User: Which surface does this minibinder cover on its target, a bacterial SH3 domain from Micromonospora?

Target: MKVIGKIPRAIAMIAATVCLGLVSTGTPALAAPYTVWAWHDANVRSNTSTSASIVGKIYASNGYPAQCYVIGQTVKDLGYTNKYWVLIDLKNGGHGWVSGIYLQGDQMGNVNTEC

Starting binder: QSEKLKKAKKEYEKLFEEFKKELEALSSAEAKEELFEFYAKEFVKLRLKFAKELGPSDEARKLFDKFFNLAQNEYQASQ

Computed backbone of the complex, before any changes:
């Protein structure tokens, strides 16, 4: 059995991700248009507010499939300020909102499509 | 603060150049994706290290985002 973290950098990612990413000419349900990368752990919310119910969680150093962004509640956290929220896909088939403050790249986590 | 920012920039530049060099040596889409995911994690580790040392500031945030974006752009261009 191969274990993540003990596998050479070039090999461990290949088998799982490529199969999912190569069918971009098929239905949109096979792949999200974006991947966002968390630099910090964050809650995934049912709406674009820090008072909304938590429906999931993202973890630093991981990528998550994402659809689009909106302007929602302005978040001030970790010494930063951000008004953008990104809609991400959850493993259970649902979706939720994460503040762009926790994402690498620009304020929308490099998601260019407004919902 | 200026010296810590300069140190952080040097470490980010080294990490990005290592990524770019390794990416250029790969031919398969699968290997390139694995490499990017590995380095995306390394960029986050470096960010967490220097965020603690530098504290929050616009200059630090822009530095961290710049190099992540450079790496992502290199990966996308290699597709």
């Amino acid at each position: 059995m191969k274990v993540i973290g003990k596998i050479p950098r070039a090999i461990a990612m290949i088998a799982a991700t490529v199969c999912l990413g190569l069918v971009s000419t098929g239905t949109p349900a096979l792949a999200a248009p974006y991947t966002v990368w968390a630099w910090h752990d964050a809650n995934v919310r049912s709406n674009t507010s820090t008072s909304a119910s938590i429906v999931g969680k993202i973890y630093a150093s991981n990528g998550y499939p994402a659809q689009c962004y909106v302007i929602g509640q302005t978040v001030k956290d970790l010494g930063y300020t951000n008004k953008y929220w990104v809609l991400i896909d959850l493993k259970n088939g649902g979706h939720g909102w994460v503040s762009g403050i926790y994402l690498q790249g620009d304020q929308m986590g490099n998601v260019n499509t407004e919902c | 603060q200026s010296e810590k920012l300069k140190k952080a920039k040097k470490e980010y530049e080294k990490l990005f150049e290592e990524f770019k060099k390794e990416l250029e040596a790969l031919s398969s889409a699968e290997a390139k994706e694995e490499l990017f995911e590995f380095y995306a994690k390394e960029f986050v580790k470096l960010r967490l290290k220097f965020a603690k040392e530098l504290g929050p500031s616009d200059e630090a945030r822009k530095l961290f985002d710049k190099f992540f974006n450079l790496a992502q752009n290199e990966y996308q261009a290699s597709q």

Advisor: It covers strands and loops bearing the target's aromatic W37, W39 and Y80 and polar S61, Q104 and N110. The binder meets them mainly with its second helix, spanning the contacts from F36 to L48, and its third, from R61 to Q72. All structures and binding outcomes here come from calculation, not measurement.

User: Taking the best binder so far as the parent sequence each time, what does E22M+R61A do?

Advisor: Predicted affinity falls sharply, and the variant has no reliable placement on the target. Binder E22, in the first helix, has no lasting contact, while R61 lies against target Y80. Alanine probably cannot reach that ring, though the substitutions are not tested separately.

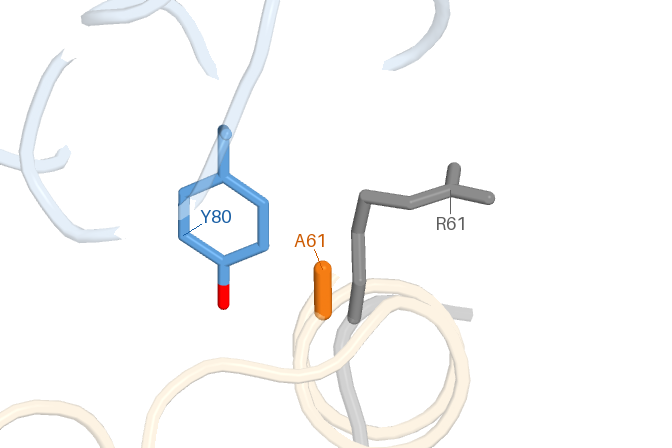
Binder R61A beside target Y80, with the old side chain gray, the new one orange and target residues blue. These views use one predicted model apiece and draw its polar contacts as dashes; some don't hold up in repeat predictions, and the text doesn't count them.

User: And L35F+N69S?

Advisor: This variant is predicted to bind far worse, with no dependable docking. Binder L35 makes no consistent contact, but N69 hydrogen-bonds to target N110. Serine may be too short for that bond, or the added phenylalanine may disturb the binder's own packing.

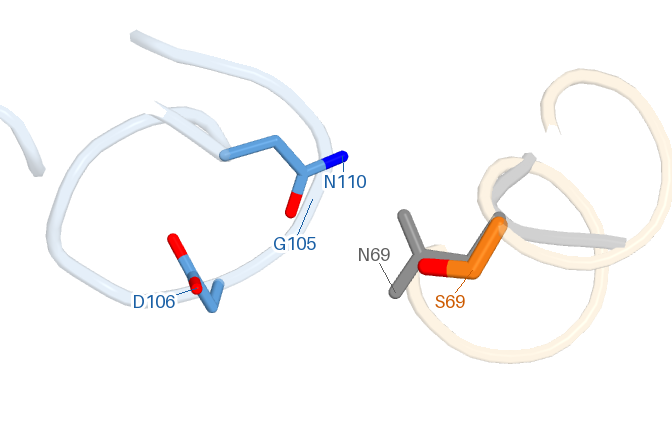
Binder N69S near target G105, D106 and N110.

User: How does R47W+F68E fare?

Advisor: It ranks far lower, and its position is uncertain. Binder R47 rests on target W39 and hydrogen-bonds to Q104, while F68 touches target W37 and Q104. Tryptophan lacks arginine's flexible reach, and glutamate puts charge where a ring sat, so either could hurt.

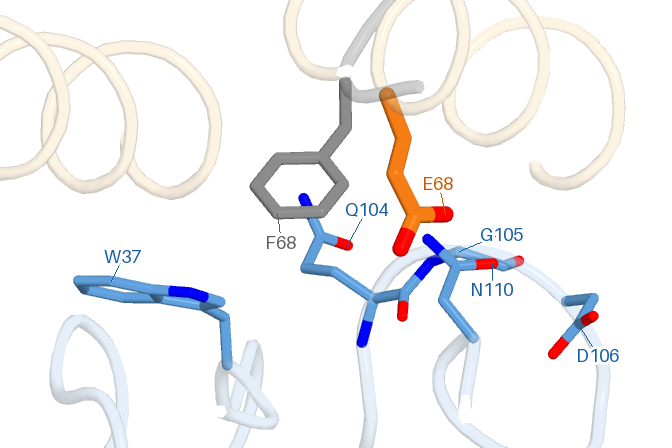
Binder F68E near target W37, Q104 and N110.

User: What about E33F+V44Q?

Advisor: Predicted affinity decreases steeply, leaving no credible complex. Binder E33 has no stable contact, whereas V44 nestles among target W39, S61 and Q104. A longer, polar glutamine plausibly fits that space poorly.

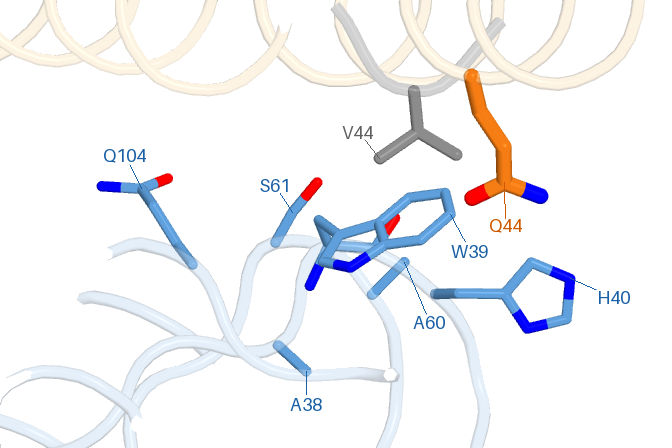
Binder V44Q among target W39, S61 and Q104.

User: What happens with E22T+K41I?

Advisor: The pair is computed to be highly unfavorable, and no clear binding mode emerges. Binder E22 lies outside the interface. K41 touches target S61 and hydrogen-bonds to its backbone and to N62, bonds that an isoleucine side chain cannot make.

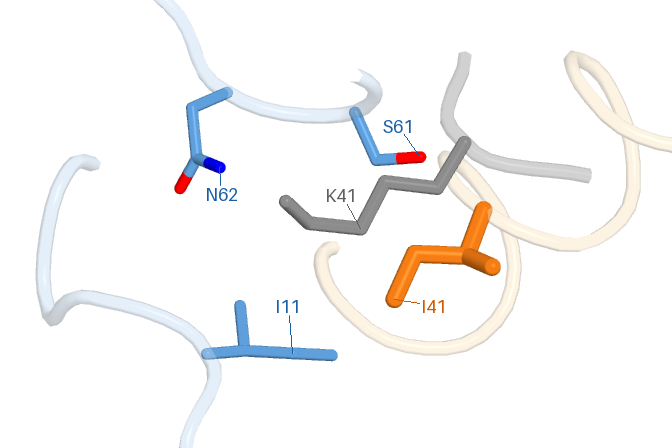
Binder K41I near target S61 and N62.

User: And F38E+F68W?

Advisor: The variant ranks much lower, without a trustworthy pose. Binder F38 has no regular target contact, so glutamate there might disrupt the binder's core. Tryptophan also enlarges the ring that meets target W37 and Q104, and this pair cannot show which change matters.

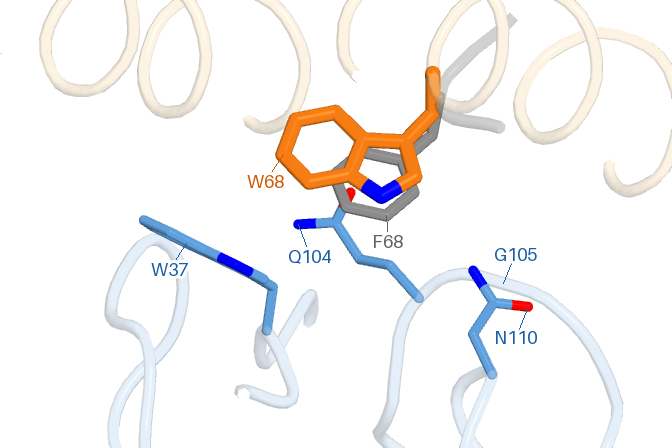
Binder F68W near target W37 and Q104.

User: What does E34A+V44Q give?

Advisor: Predicted affinity again falls a long way, with the docking unresolved. Binder E34 only grazes target I7 and I11. Since V44Q fares badly with different partners, glutamine beside target W39 is the likelier cause.

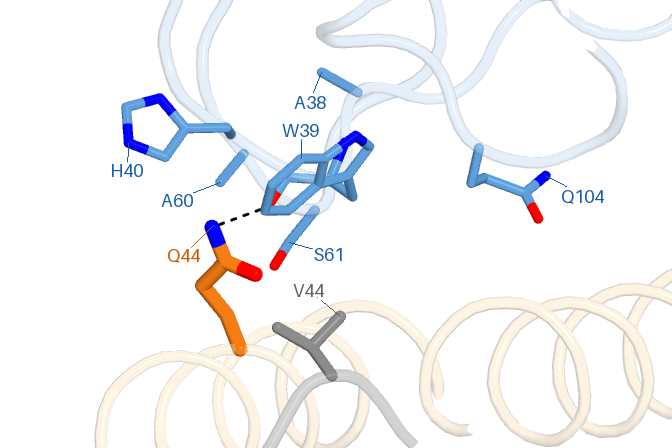
Binder V44Q with target W39, A60, S61 and Q104.

User: How about A51D+F68W?

Advisor: Predicted affinity rises greatly, and this becomes the parent sequence. Binder A51 has no lasting contact, but D51 touches target W39 and hydrogen-bonds to Y80, whose hydroxyl suits a carboxylate. W68 keeps phenylalanine's contacts with target W37 and Q104, using a broader ring. The binder shifts, and its K41 loses the bond to target N62. Neither substitution can claim the gain alone, but the earlier F38E+F68W result now points toward F38E.

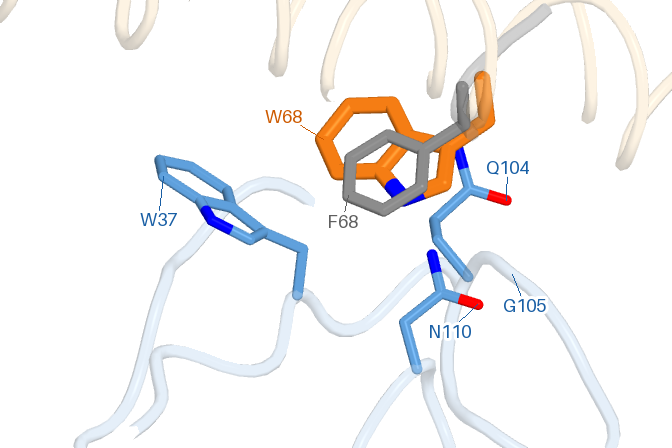
Binder F68W beside target W37, Q104 and N110.

User: On that parent sequence, what does E37Y+K41L do?

Advisor: It is predicted to bind much worse, and its placement is unreliable. Binder E37 lies against target W37, where tyrosine adds bulk. Leucine, like isoleucine, cannot reproduce K41's hydrogen bond to the backbone of target S61.

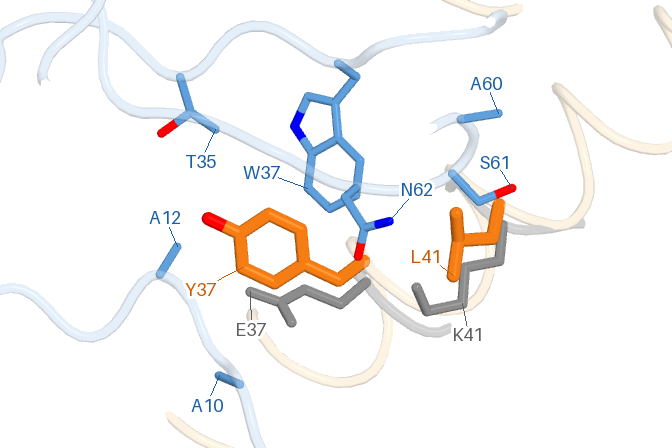
Binder E37Y+K41L near target W37, S61 and N62.

User: And Y39F+L48V?

Advisor: Predicted affinity increases, making this the new parent sequence. Binder position 39 has no consistent target contact with either ring, and shortening L48 removes its contact with target W39. As the binder resettles, its F43 reaches target Q104, while V44 leaves Q104 and K41 loses its backbone bond to target S61. These contacts do not clearly explain the gain.

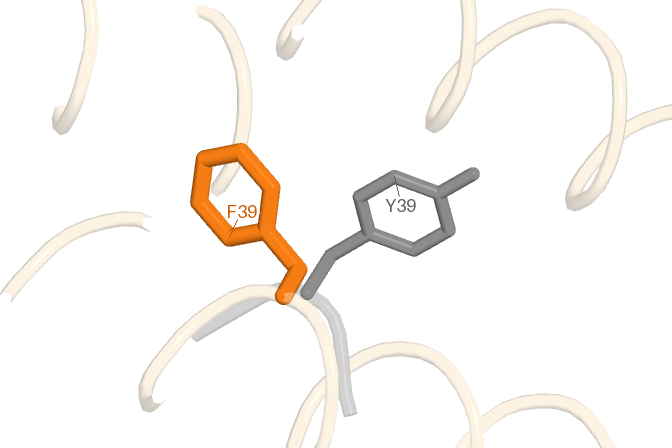
Binder Y39F, with no target residue near enough to be drawn.

User: What is the outcome of A40V+N69D?

Advisor: It ranks far below the parent sequence. Binder V40 keeps alanine's contact with target W37 and adds S61, and D69 still hydrogen-bonds to target N110. The pose moves, perhaps because valine crowds the tryptophan, but the new charge could also contribute.

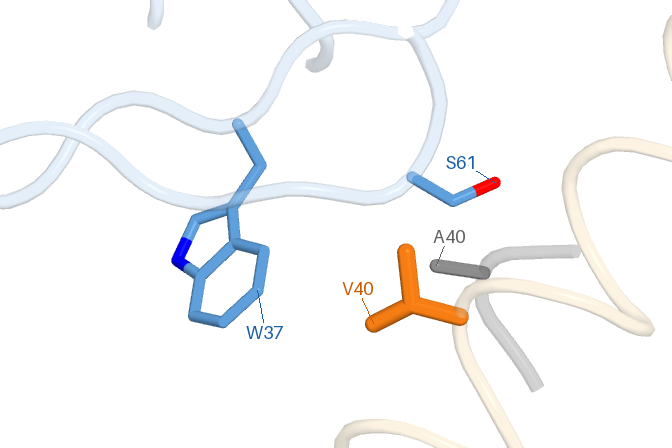
Binder A40V beside target W37 and S61.

User: And E37K+V44T?

Advisor: Predicted affinity is about unchanged, so the parent sequence stays. Binder position 37 only brushes target W37 with either charge. T44 keeps valine's contacts with target W39 and S61, adds A60 and hydrogen-bonds to Q104. The shifted binder picks up contacts elsewhere too, without net benefit. Threonine's valine-like shape probably explains the tolerance.

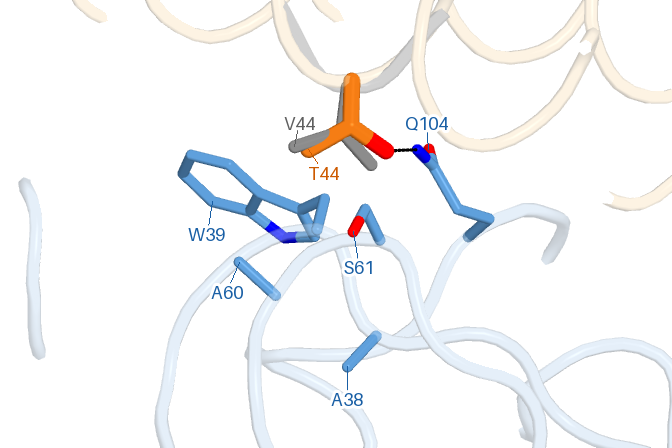
Binder V44T among target W39, A60, S61 and Q104.

User: Where does A40L+D51E rank?

Advisor: It ranks lower. Binder L40 still meets target W37, and E51 keeps the bond to target Y80 while lying against it and W39. The longer side chains may displace the helix: binder F36 loses target W37 and F43 loses Q104, although K41 regains its bonds to target S61 and N62.

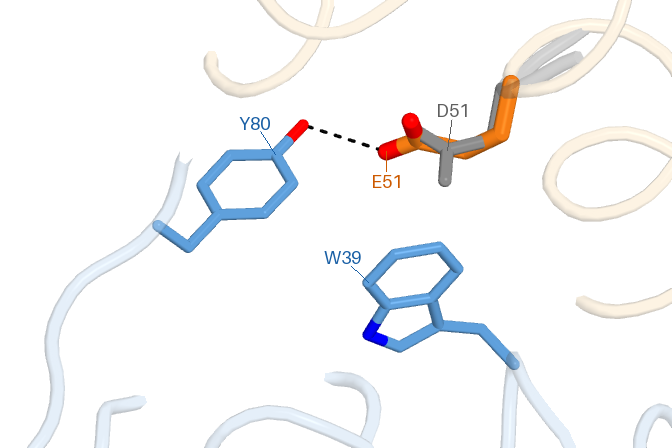
Binder D51E beside target W39 and Y80.

User: What about V44A+R61L?

Advisor: The combination is computed to be very unfavorable. Binder L61 still touches target Y80, but A44 keeps only target S61 and loses W39. In the altered pose, binder D51 gains contact with that tryptophan, while F43 and R47 lose their hold on target Q104. Alanine may underfill the central space.

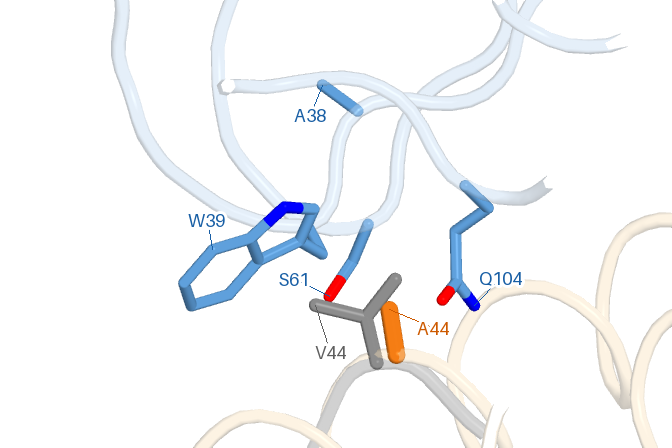
Binder V44A near target W39, S61 and Q104.

User: How does D65Q+W68L do?

Advisor: Predicted affinity decreases drastically, with no settled docking. Binder D65 only skims target G105, so the stronger suspect is W68L. Leucine remains hydrophobic but lacks the flat ring that spans target W37 and Q104.

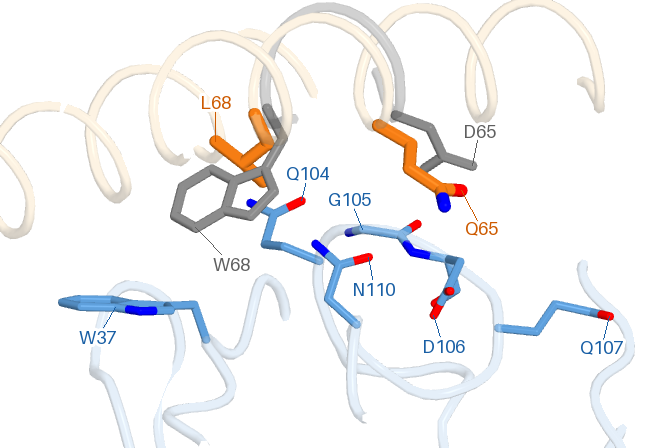
Binder D65Q+W68L near target W37, Q104 and G105.

User: And V44A+W68T?

Advisor: This variant is predicted to bind far worse and has no convincing pose. Both substitutions shrink binder side chains, V44 against target W39 and W68 against target W37, plausibly leaving both tryptophans poorly covered.

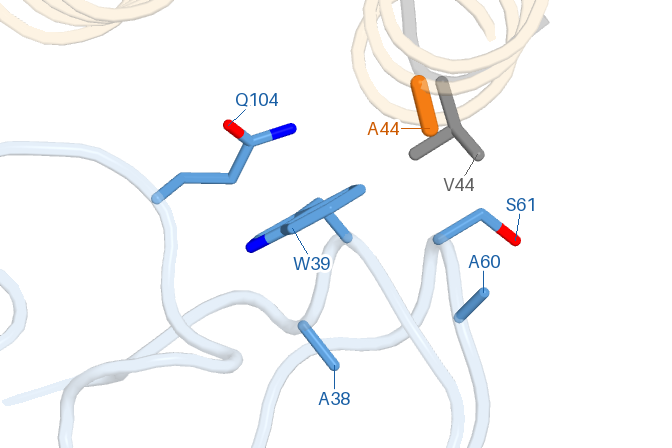
Binder V44A near target A38, W39 and S61.

User: What does K41R+Q72F change?

Advisor: It ranks about level, and the parent sequence is kept. Binder R41 touches target S61 as lysine does, preserving a long, positive side chain. As the pose shifts, F72 trades glutamine's hydrogen bond to target N110 for contact with W37, perhaps an even exchange.

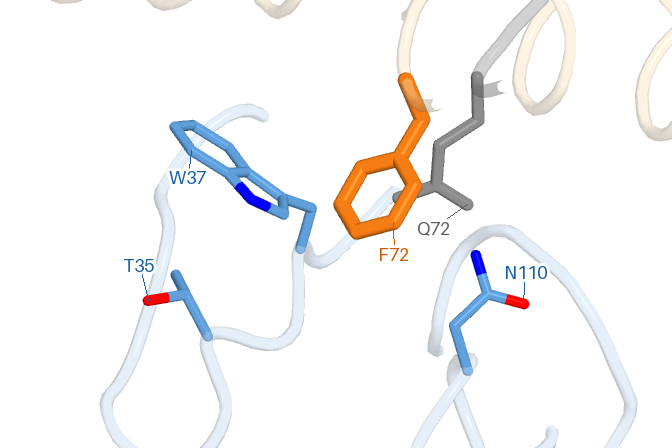
Binder Q72F near target T35, W37 and N110.

User: What about V44L+R47F?

Advisor: Predicted affinity falls heavily, and the binder's position is in doubt. Binder V44 and R47 both lie against target W39. Leucine may overfill valine's space, and phenylalanine cannot form arginine's hydrogen bond to target Q104.

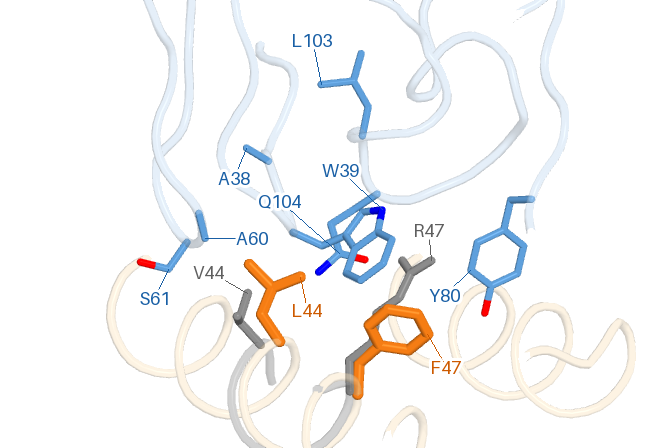
Binder V44L+R47F near target W39, S61 and Q104.

User: And A40M+P56Y?

Advisor: It ranks much lower, with no reliable complex. Methionine adds bulk where binder A40 meets target W37. Binder P56, in the loop between the contacting helices, rests on target G79 and Y80, and tyrosine could reshape that loop or clash there.

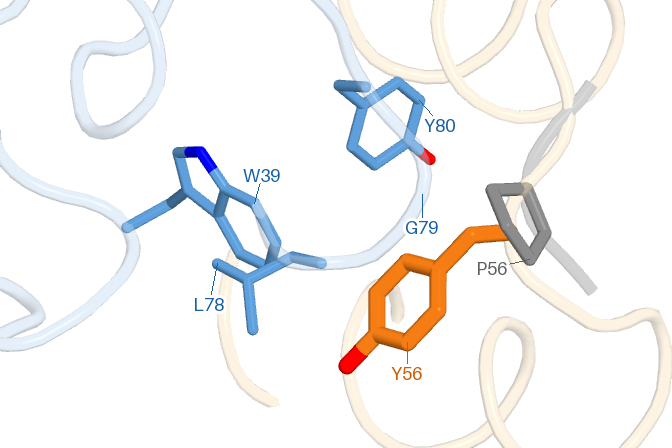
Binder P56Y near target L78, G79 and Y80.

User: Which design ranks best overall?

Advisor: The one carrying Y39F+L48V+A51D+F68W, which is predicted to bind far better than the start, with a confidently modelled interface.

Final binder: QSEKLKKAKKEYEKLFEEFKKELEALSSAEAKEELFEFFAKEFVKLRVKFDKELGPSDEARKLFDKFWNLAQNEYQASQ

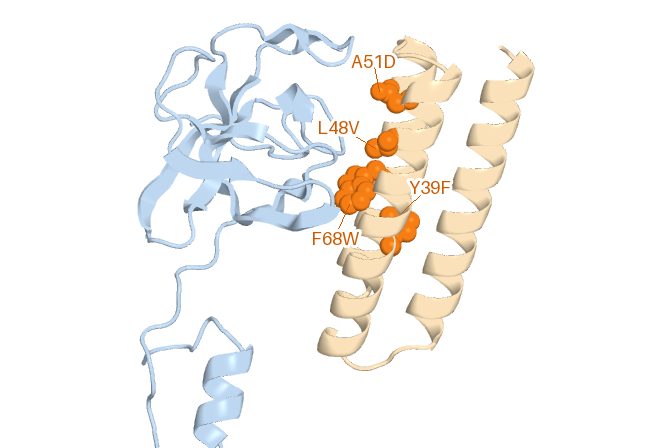
The final complex, with the target pale blue, the binder pale orange and side chains that differ from the start as orange spheres.

User: So what does this target want from a binder?

Advisor: The predictions favor close coverage of its aromatic residues, with hydrogen bonds around them, though paired substitutions make each preference an inference. Target W37 is best met by binder F36, a small alanine at 40 and an aromatic ring at 68, tryptophan in the best design. Target W39 suits a compact, branched valine or threonine at binder 44, plus R47, which also bonds to target Q104 alongside binder F43. Target Y80 is held by binder D51, P56 and R61. Lysine or arginine at binder 41 suits target S61, and binder N69 and Q72 bond to target N110, although the bond from 72 appears replaceable.

The predictions argue against enlarging binder position 40, changing the size of 44, placing isoleucine or leucine at 41, putting aromatic rings at 47, removing the ring at 68, or charging the probable core position 38.